Client: How does a binder grip a site made largely of nonpolar side chains and exposed backbone? My target is a nonstructural protein from Microviridae sp.

Target sequence: MLMQVFSILDVKTGAFGSPFFAFNVSVAQRNVAAAVRDGESMLSKFPGDFQLFQIGSFDDGSGLLEPMVPPLAVCNVASLREVVHAS

Starting minibinder, 92 residues: VEIAEAQEDAHRRALERFKEKARRGGGKLSAEEMRLLRQLKRMGKAFLKAARKELARMKKAARTKKEKEDVRRLAAVIRRGRKIMPEILKLL

This is the structural model for those sequences.
């Protein structure tokens, strides 16, 4: 199965965070939106300082990792605080 | 506009990494690094094309101070992005 790989850039430090997997961009956005709502993190407190990127893909059948060059800018994390309707 | 700024920044960061690799490798990149650099070139051209189309749409629609500021921001992104292309070509 081909998983997509994402990371969140902290624009204040200039560093990408630990990569994480999601089936696609929509799932990644939904997972990050949930993390923003959970209330205790820097993502929750300063979401405008964070940018979601798609950074590659991973095939769990072969173990092959493919980088996305350049990383693809998906959204600013603050935009996920405005909650996409659940429809 | 924020997404376009973030995307241009990602292009620049990637290019600077390739430049660093070339310096460490005596001015040479590996075959795989060259392949990825060509991908960076292709993606950069596609990005600039899309950004110019969006700029044209925004210029036609801009009325408020905020909208006009967004036009200026996107124009700046395009100018910075265009500088990346010659730097890529020097590595190829």
């Amino acid at each position: 199965m081909l998983m997509q790989v994402f990371s969140i850039l902290d624009v204040k430090t200039g560093a990408f965070g630990s990569p994480f997997f999601a089936f696609n961009v929509s799932v990644a956005q939904r997972n990050v939106a949930a993390a923003v709502r959970d209330g205790e993190s820097m993502l929750s407190k300063f979401p405008g300082d964070f940018q979601l990127f798609q950074i590659g893909s991973f095939d769990d059948g072969s173990g092959l990792l493919e980088p996305m060059v350049p990383p693809l800018a998906v959204c600013n994390v603050a935009s996920l605080r405005e909650v996409v309707h659940a429809s | 506009v924020e997404i376009a700024e973030a995307q241009e920044d990602a292009h620049r960061r990637a290019l600077e990494r390739f430049k660093e690799k070339a310096r460490r490798g005596g001015g040479k990149l590996s075959a795989e690094e060259m392949r990825l650099l060509r991908q960076l070139k292709r993606m950069g051209k596609a990005f600039l094309k899309a950004a110019r189309k969006e700029l044209a749409r925004m210029k036609k629609a801009a009325r408020t101070k905020k909208e006009k500021e967004d036009v200026r921001r996107l124009a700046a992104v395009i100018r910075r992005g265009r500088k990346i292309m010659p730097e890529i070509l020097k590595l190829l």

Consultant: It must cover greasy surface while giving buried backbone groups hydrogen-bond partners. Here, binder helix 1 lies against the target's strands and its V69, P70 and P71 loop, which helix 2 also meets. All structures and binding effects I describe are computed, not measured.

Client: True or false: in the first round, H11F and M43N boost predicted affinity.

Consultant: True, it goes up, and this becomes the baseline. On helix 1, F11 rests on target P70 as histidine did. On helix 2, N43 trades methionine's contact with P70 for a hydrogen bond to the target's V69 backbone. Aromatic rings suit proline and amides suit exposed backbone, so either substitution could be responsible.

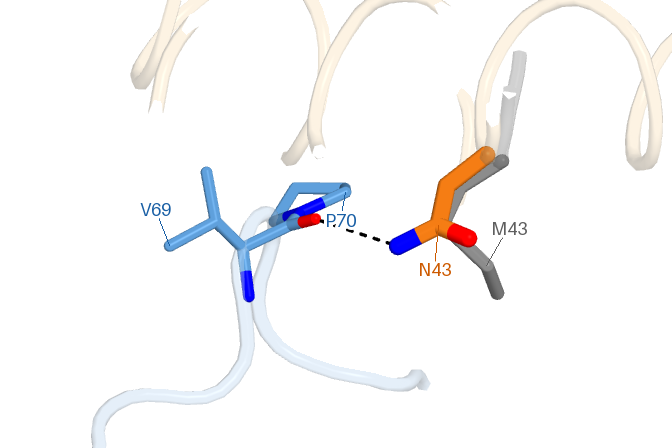
M43N beside target V69 and P70, with the old side chain gray, the new one orange and target residues blue. In every panel, a dashed line is a polar contact in that particular model; a bond that most other predictions lack is treated as absent in the text.

Client: With R13K, A14G, R35L and L40E, is the binder stronger or weaker?

Consultant: Much weaker in prediction, with no reliable placement on the target. In the baseline, binder R13 touches target L9 and G14, R35 forms a salt bridge with target E66, and L40 covers target V69 and P70. Removing that bridge and putting charge against the nonpolar loop are both plausible costs.

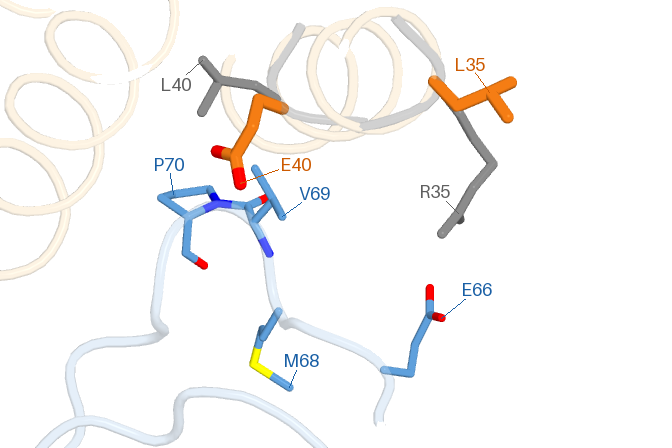
R35L and L40E, overlaid on the baseline pose, with target E66, M68, V69 and P70.

Client: Assume Q39M, A50K, K83A and P86A are introduced. Is binding predicted to drop?

Consultant: No, it is predicted to rise, and all four carry forward. Binder M39 gives up glutamine's backbone hydrogen bond but still lies against target V69, a good nonpolar match. The other three make no lasting target contact, though replacing proline might steady helix 3. Their shares cannot be separated.

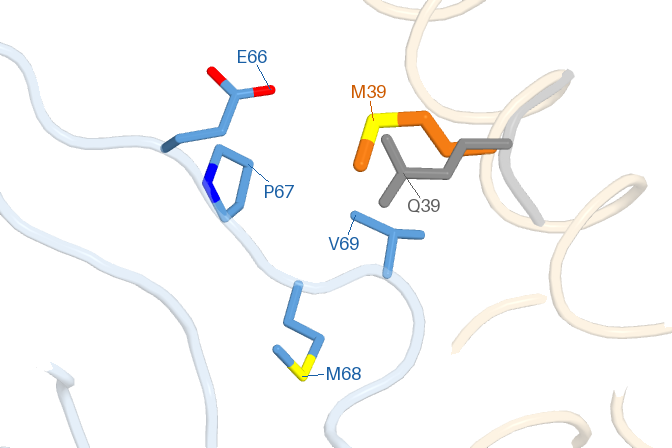
Q39M with target E66, P67, M68 and V69.

Client: Is the variant with A10S, F11L, L36A and L40P an improvement on the baseline?

Consultant: No, a large predicted step backward. Binder S10 adds a hydrogen bond to the target's P71 backbone, but A36 no longer reaches target V69, P40 loses target P70, and the R35 salt bridge disappears. Proline probably also distorts helix 2.

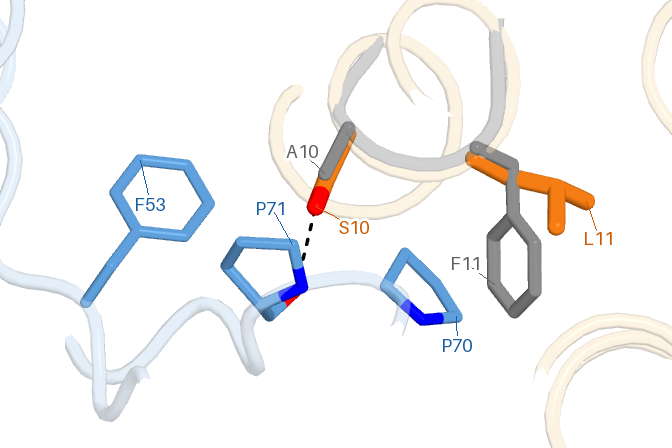
A10S and F11L with target F53, P70 and P71.

Client: True or false: Q7N with L40M raises affinity.

Consultant: False; predicted affinity falls. Binder Q7 hydrogen-bonds to the backbone of target P71 and A73, whereas the shorter N7 keeps the A73 bond but loses P71 and the contact with target L72. Binder M40 retains leucine's partners, so I suspect the shortened reach, though neither substitution is tested alone.

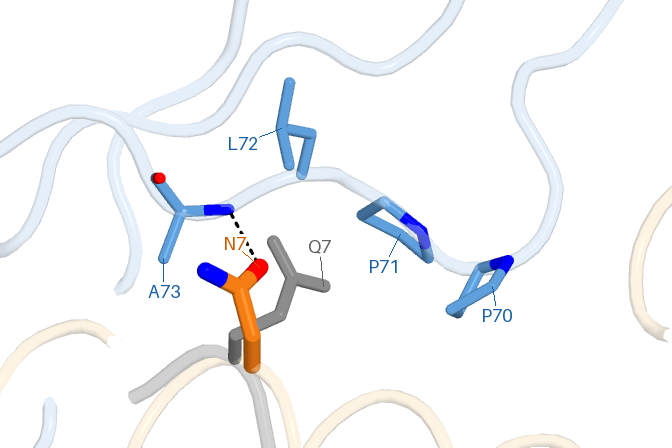
Q7N with target P70, P71, L72 and A73.

Client: Would A14G and L40Y give a stronger or weaker binder?

Consultant: A far weaker one, as modelled. Binder Y40 still meets target V69 and P70, and position 14 loses only a glancing touch on P70, so the contacts explain little. Glycine may loosen helix 1, or tyrosine may be too bulky.

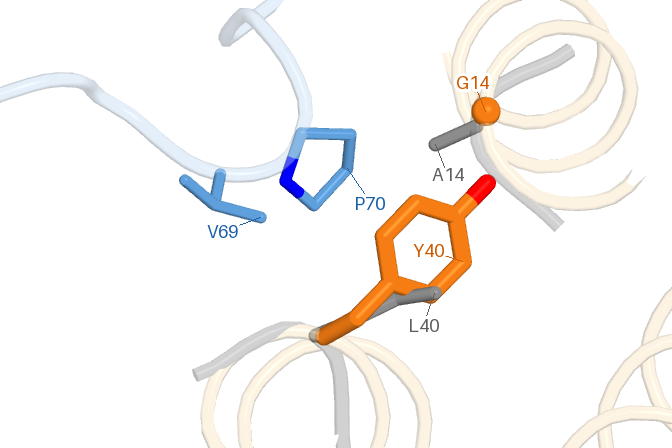
L40Y and A14G with target V69 and P70.

Client: Suppose a round brings A6F, Q7F, A10W and R13N. Does binding drop?

Consultant: Yes, it is predicted to drop sharply, leaving no trustworthy bound structure. Phenylalanine cannot supply binder Q7's side-chain hydrogen bonds, and three large aromatics on one helix face may crowd the surface around target F53 and A73.

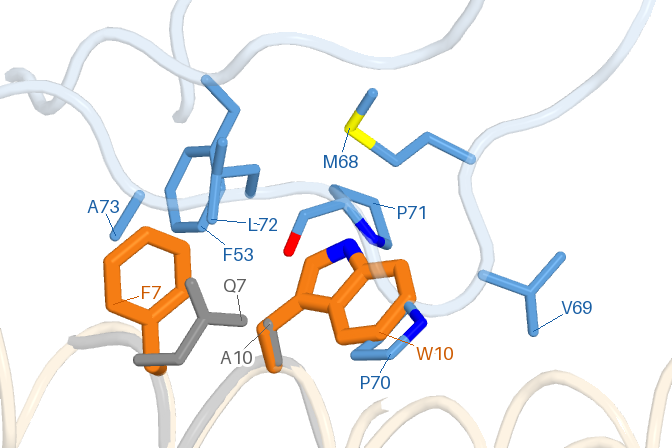
Q7F and A10W, overlaid on the baseline pose, with target F53 and M68 through A73.

Client: Do A10M, M39Q, R57E and D70N improve on the baseline?

Consultant: No, predicted binding is roughly equal, so none is kept. Binder M10 extends alanine's contact with target F53 to F16, P70 and P71, while Q39 regains its bond to the target's V69 backbone. Binder positions 57 and 70 have no steady partner on the target. Gains and losses may cancel.

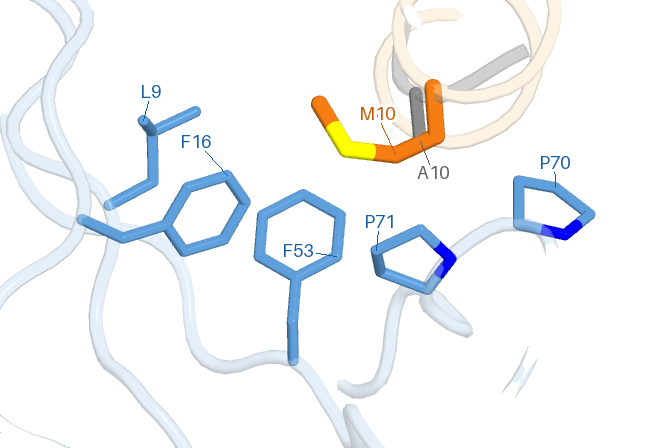
A10M with target L9, F16, F53, P70 and P71.

Client: True or false: I3N, A6D, K21R and N43F boost affinity.

Consultant: False; computed affinity falls steeply, and the binding geometry is uncertain. Binder F43 cannot make asparagine's bond to the target's V69 backbone. N3 and D6 also put polar groups where the binder had nonpolar ones by target A73, which may add to the cost.

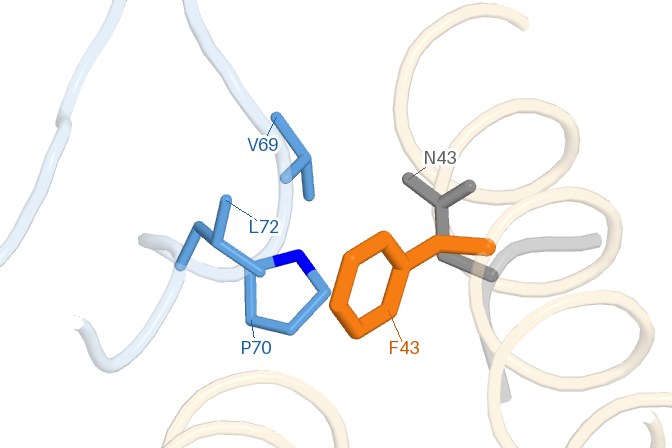
N43F with target V69, P70 and L72.

Client: If I3M and A10T are made, is the result stronger or weaker?

Consultant: Neither; it is predicted to be comparable, and the baseline stands. Binder M3 reaches beyond target A73 to C75 and N76, and T10 adds a hydrogen bond to the target's P71 backbone, while R13 leaves target L9. Extra contacts need not mean a better design.

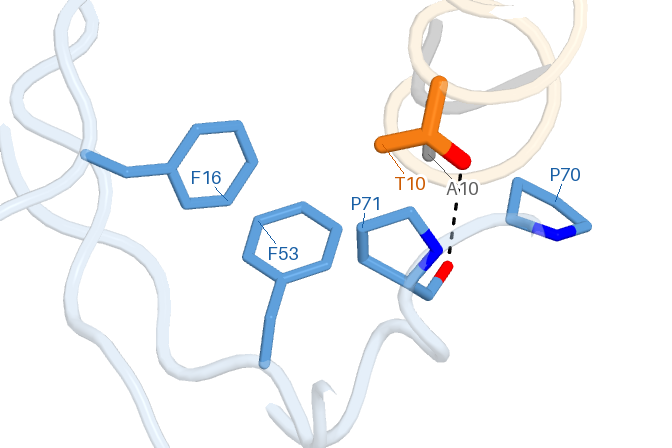
A10T with target F16, F53, P70 and P71.

Client: Assume A6F, A10F, R13T and L40M. Is binding expected to fall?

Consultant: Yes, a fall is expected. Binder F6 picks up target V11 and Q51, and F10 spreads across the patch around target F53. However, T13 loses all of arginine's contacts, including the hydrogen bond to the target's G14 backbone. That loss, or L40M, may outweigh the new packing.

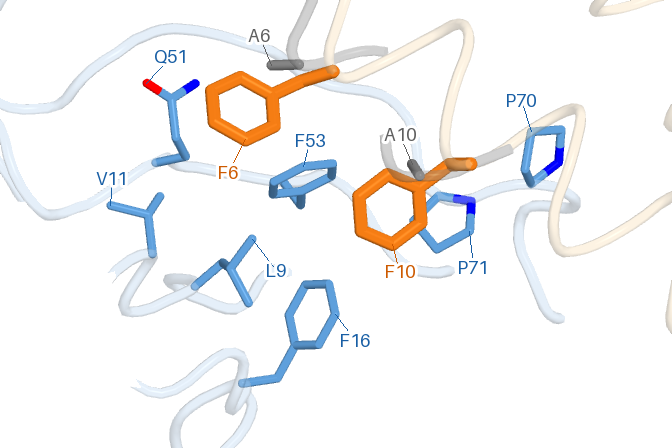
A10F and A6F with target L9, V11, F16, Q51, F53, P70 and P71.

Client: Is a round with E2S, A10M, K41E and M58E an improvement?

Consultant: Yes, a predicted improvement, and all four enter the baseline. Among them, only binder M10 steadily touches the target, at F16, F53, P70 and P71, where a flexible nonpolar chain seems well suited. Its earlier level result came with M39Q, which may have masked a benefit, but the other substitutions here could also contribute.

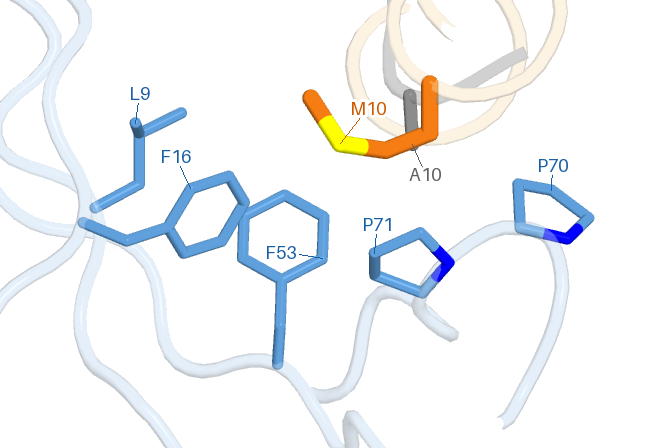
A10M amid target L9, F16, F53, P70 and P71.

Client: True or false: A6F, F11Y, M39F and L40I increase affinity.

Consultant: False; modelled affinity goes far down, with no dependable docking. Baseline residues F11, M39 and L40 fit around target V69 and P70. The replacements are still largely hydrophobic, so shape may matter as much as greasiness, though no single culprit emerges.

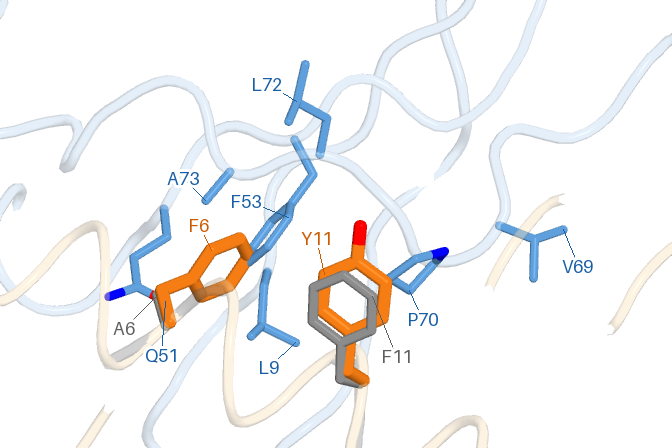
A6F and F11Y, overlaid on the baseline pose, with target L9, Q51, F53, V69, P70, L72 and A73.

Client: Stronger or weaker with Q7H and L36E?

Consultant: Much weaker by prediction, and the new contacts cannot be read reliably. Histidine probably cannot reproduce the geometry of binder Q7's backbone bonds, while E36 brings a charge to where leucine covered target V69.

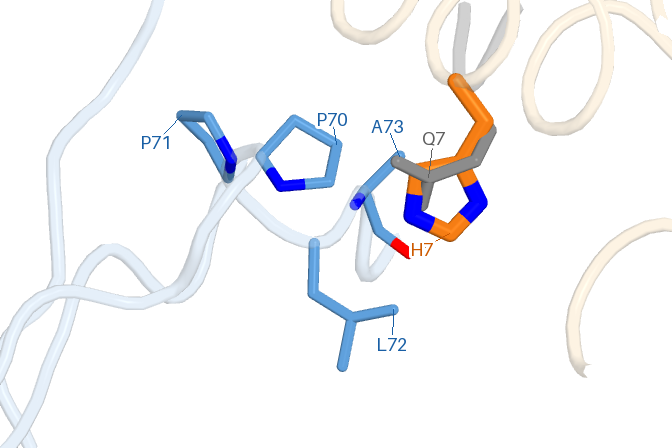
Q7H with target P70, P71, L72 and A73.

Client: Suppose Q7G, R13W, R35K and L36P go in. Does predicted binding drop?

Consultant: Yes, heavily, and no convincing complex forms. Binder Q7 and R13, which both bond to target backbone, are gone. Glycine and proline may also destabilize the two helices that face the target.

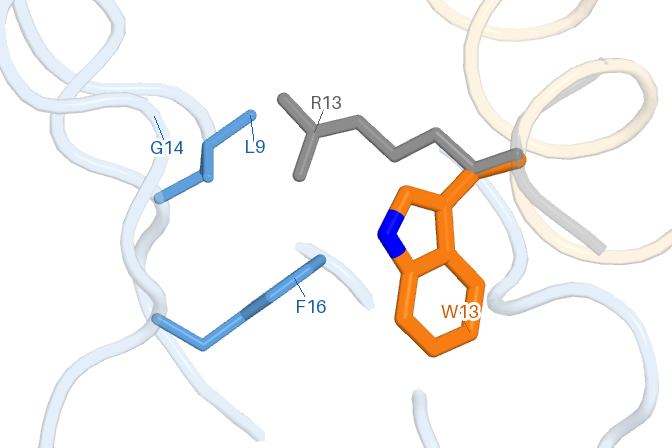
R13W, overlaid on the baseline pose, with target L9, G14 and F16.

Client: Would A6V, Q7A, F11Y and L40T improve on the baseline?

Consultant: No, they are a major predicted setback. Binder V6 gains packing against target F53 and A73, but A7 loses glutamine's hydrogen bonds and T40 loses target V69. Binder M10 also sheds contacts and R13 its backbone bond, suggesting a broadly loosened interface.

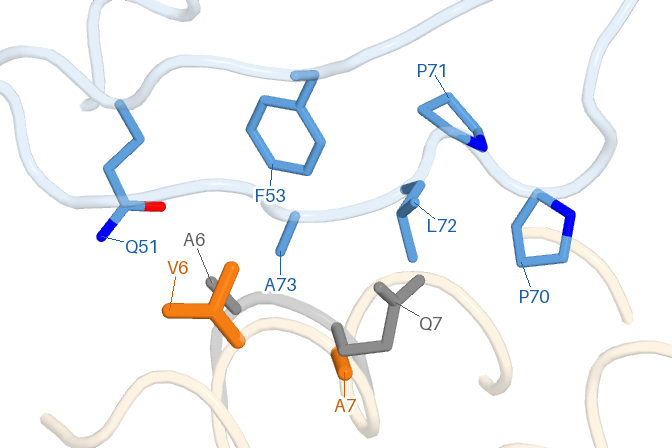
Q7A and A6V with target Q51, F53 and P70 through A73.

Client: True or false: I3V, Q7K, F11Y and R35Q boost affinity.

Consultant: False; predicted affinity plunges, and the binder's position is unresolved. Lysine cannot both donate and accept hydrogen bonds as binder Q7 can, and neutral Q35 cannot form a salt bridge with target E66. The smaller V3 may also cover less of target A73 and C75.

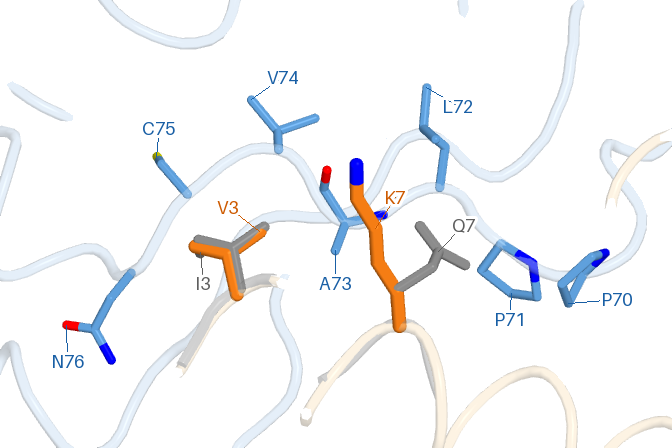
Q7K and I3V, overlaid on the baseline pose, with target P70 through N76.

Client: With A6W, Q7N, M10F and R13L, would you call it stronger or weaker?

Consultant: Far weaker as computed, without a credible bound arrangement. Binder N7 showed a shorter reach earlier, and L13 has no side-chain donor for the target's G14 backbone. Rigid rings at binder positions 6 and 10 may compound those problems.

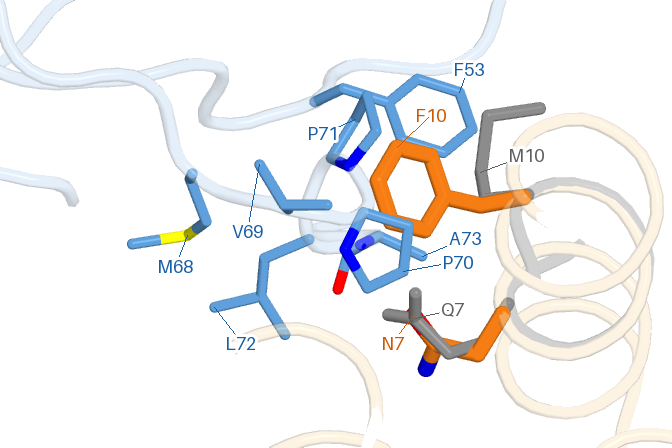
M10F and Q7N, overlaid on the baseline pose, with target F53 and M68 through A73.

Client: Assume F18E and R35Y are introduced. Is binding predicted to drop?

Consultant: Yes, it is. Binder Y35 loses the salt bridge with target E66, and E18 loses phenylalanine's faint touch on target V69. The missing charge pair is a reasonable explanation, although F18 may also support the binder's own fold.

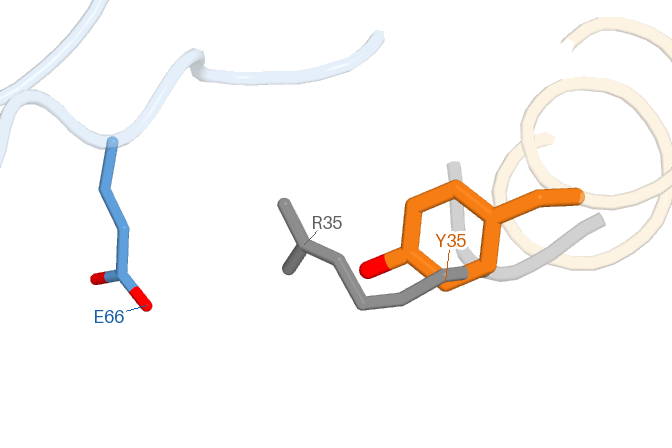
R35Y with target E66.

Client: Which design comes out best overall?

Consultant: The one carrying E2S, A10M, H11F, Q39M, K41E, M43N, A50K, M58E, K83A and P86A. It is predicted to bind far better than the start, and its interface is modelled with confidence.

Final sequence: VSIAEAQEDMFRRALERFKEKARRGGGKLSAEEMRLLRMLERNGKAFLKKARKELAREKKAARTKKEKEDVRRLAAVIRRGRAIMAEILKLL

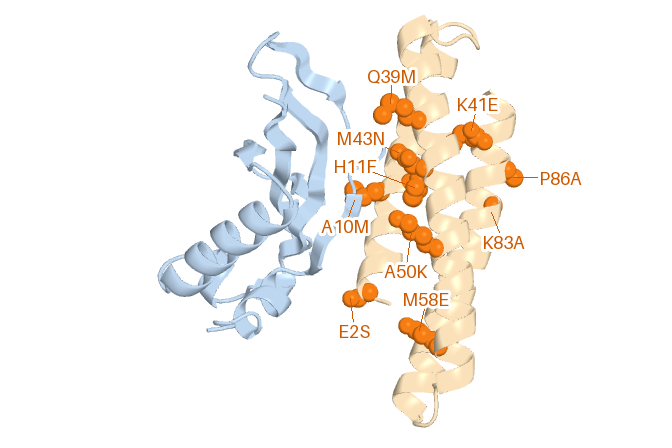
The whole final complex, with the target pale blue, the binder pale orange and side chains that differ from the start as orange spheres.

Client: So what does this target want from a binder?

Consultant: The predictions favor well-fitted nonpolar side chains alongside polar ones that reach target backbone. On binder helix 1, I3 covers target A73 and C75, M10 spans target F16, F53, P70 and P71, and F11 rests on P70. On helix 2, L36, M39 and L40 gather around target V69. Binder positions 3 and 10 show some latitude, accepting methionine and threonine respectively.

For polar contacts, they favor binder Q7 bonding to the backbone of target P71 and A73, R13 to that of target G14, and N43 to that of target V69, with R35 pairing with target E66.

Every variant replacing binder Q7, R13, R35, L36 or L40 is predicted to bind less well, though always with other substitutions present, so individual blame is an inference. With that caution, the predictions favor keeping those residues and avoiding charge against the target's nonpolar loop, new glycine or proline in the contact helices, and several bulky aromatics added at once.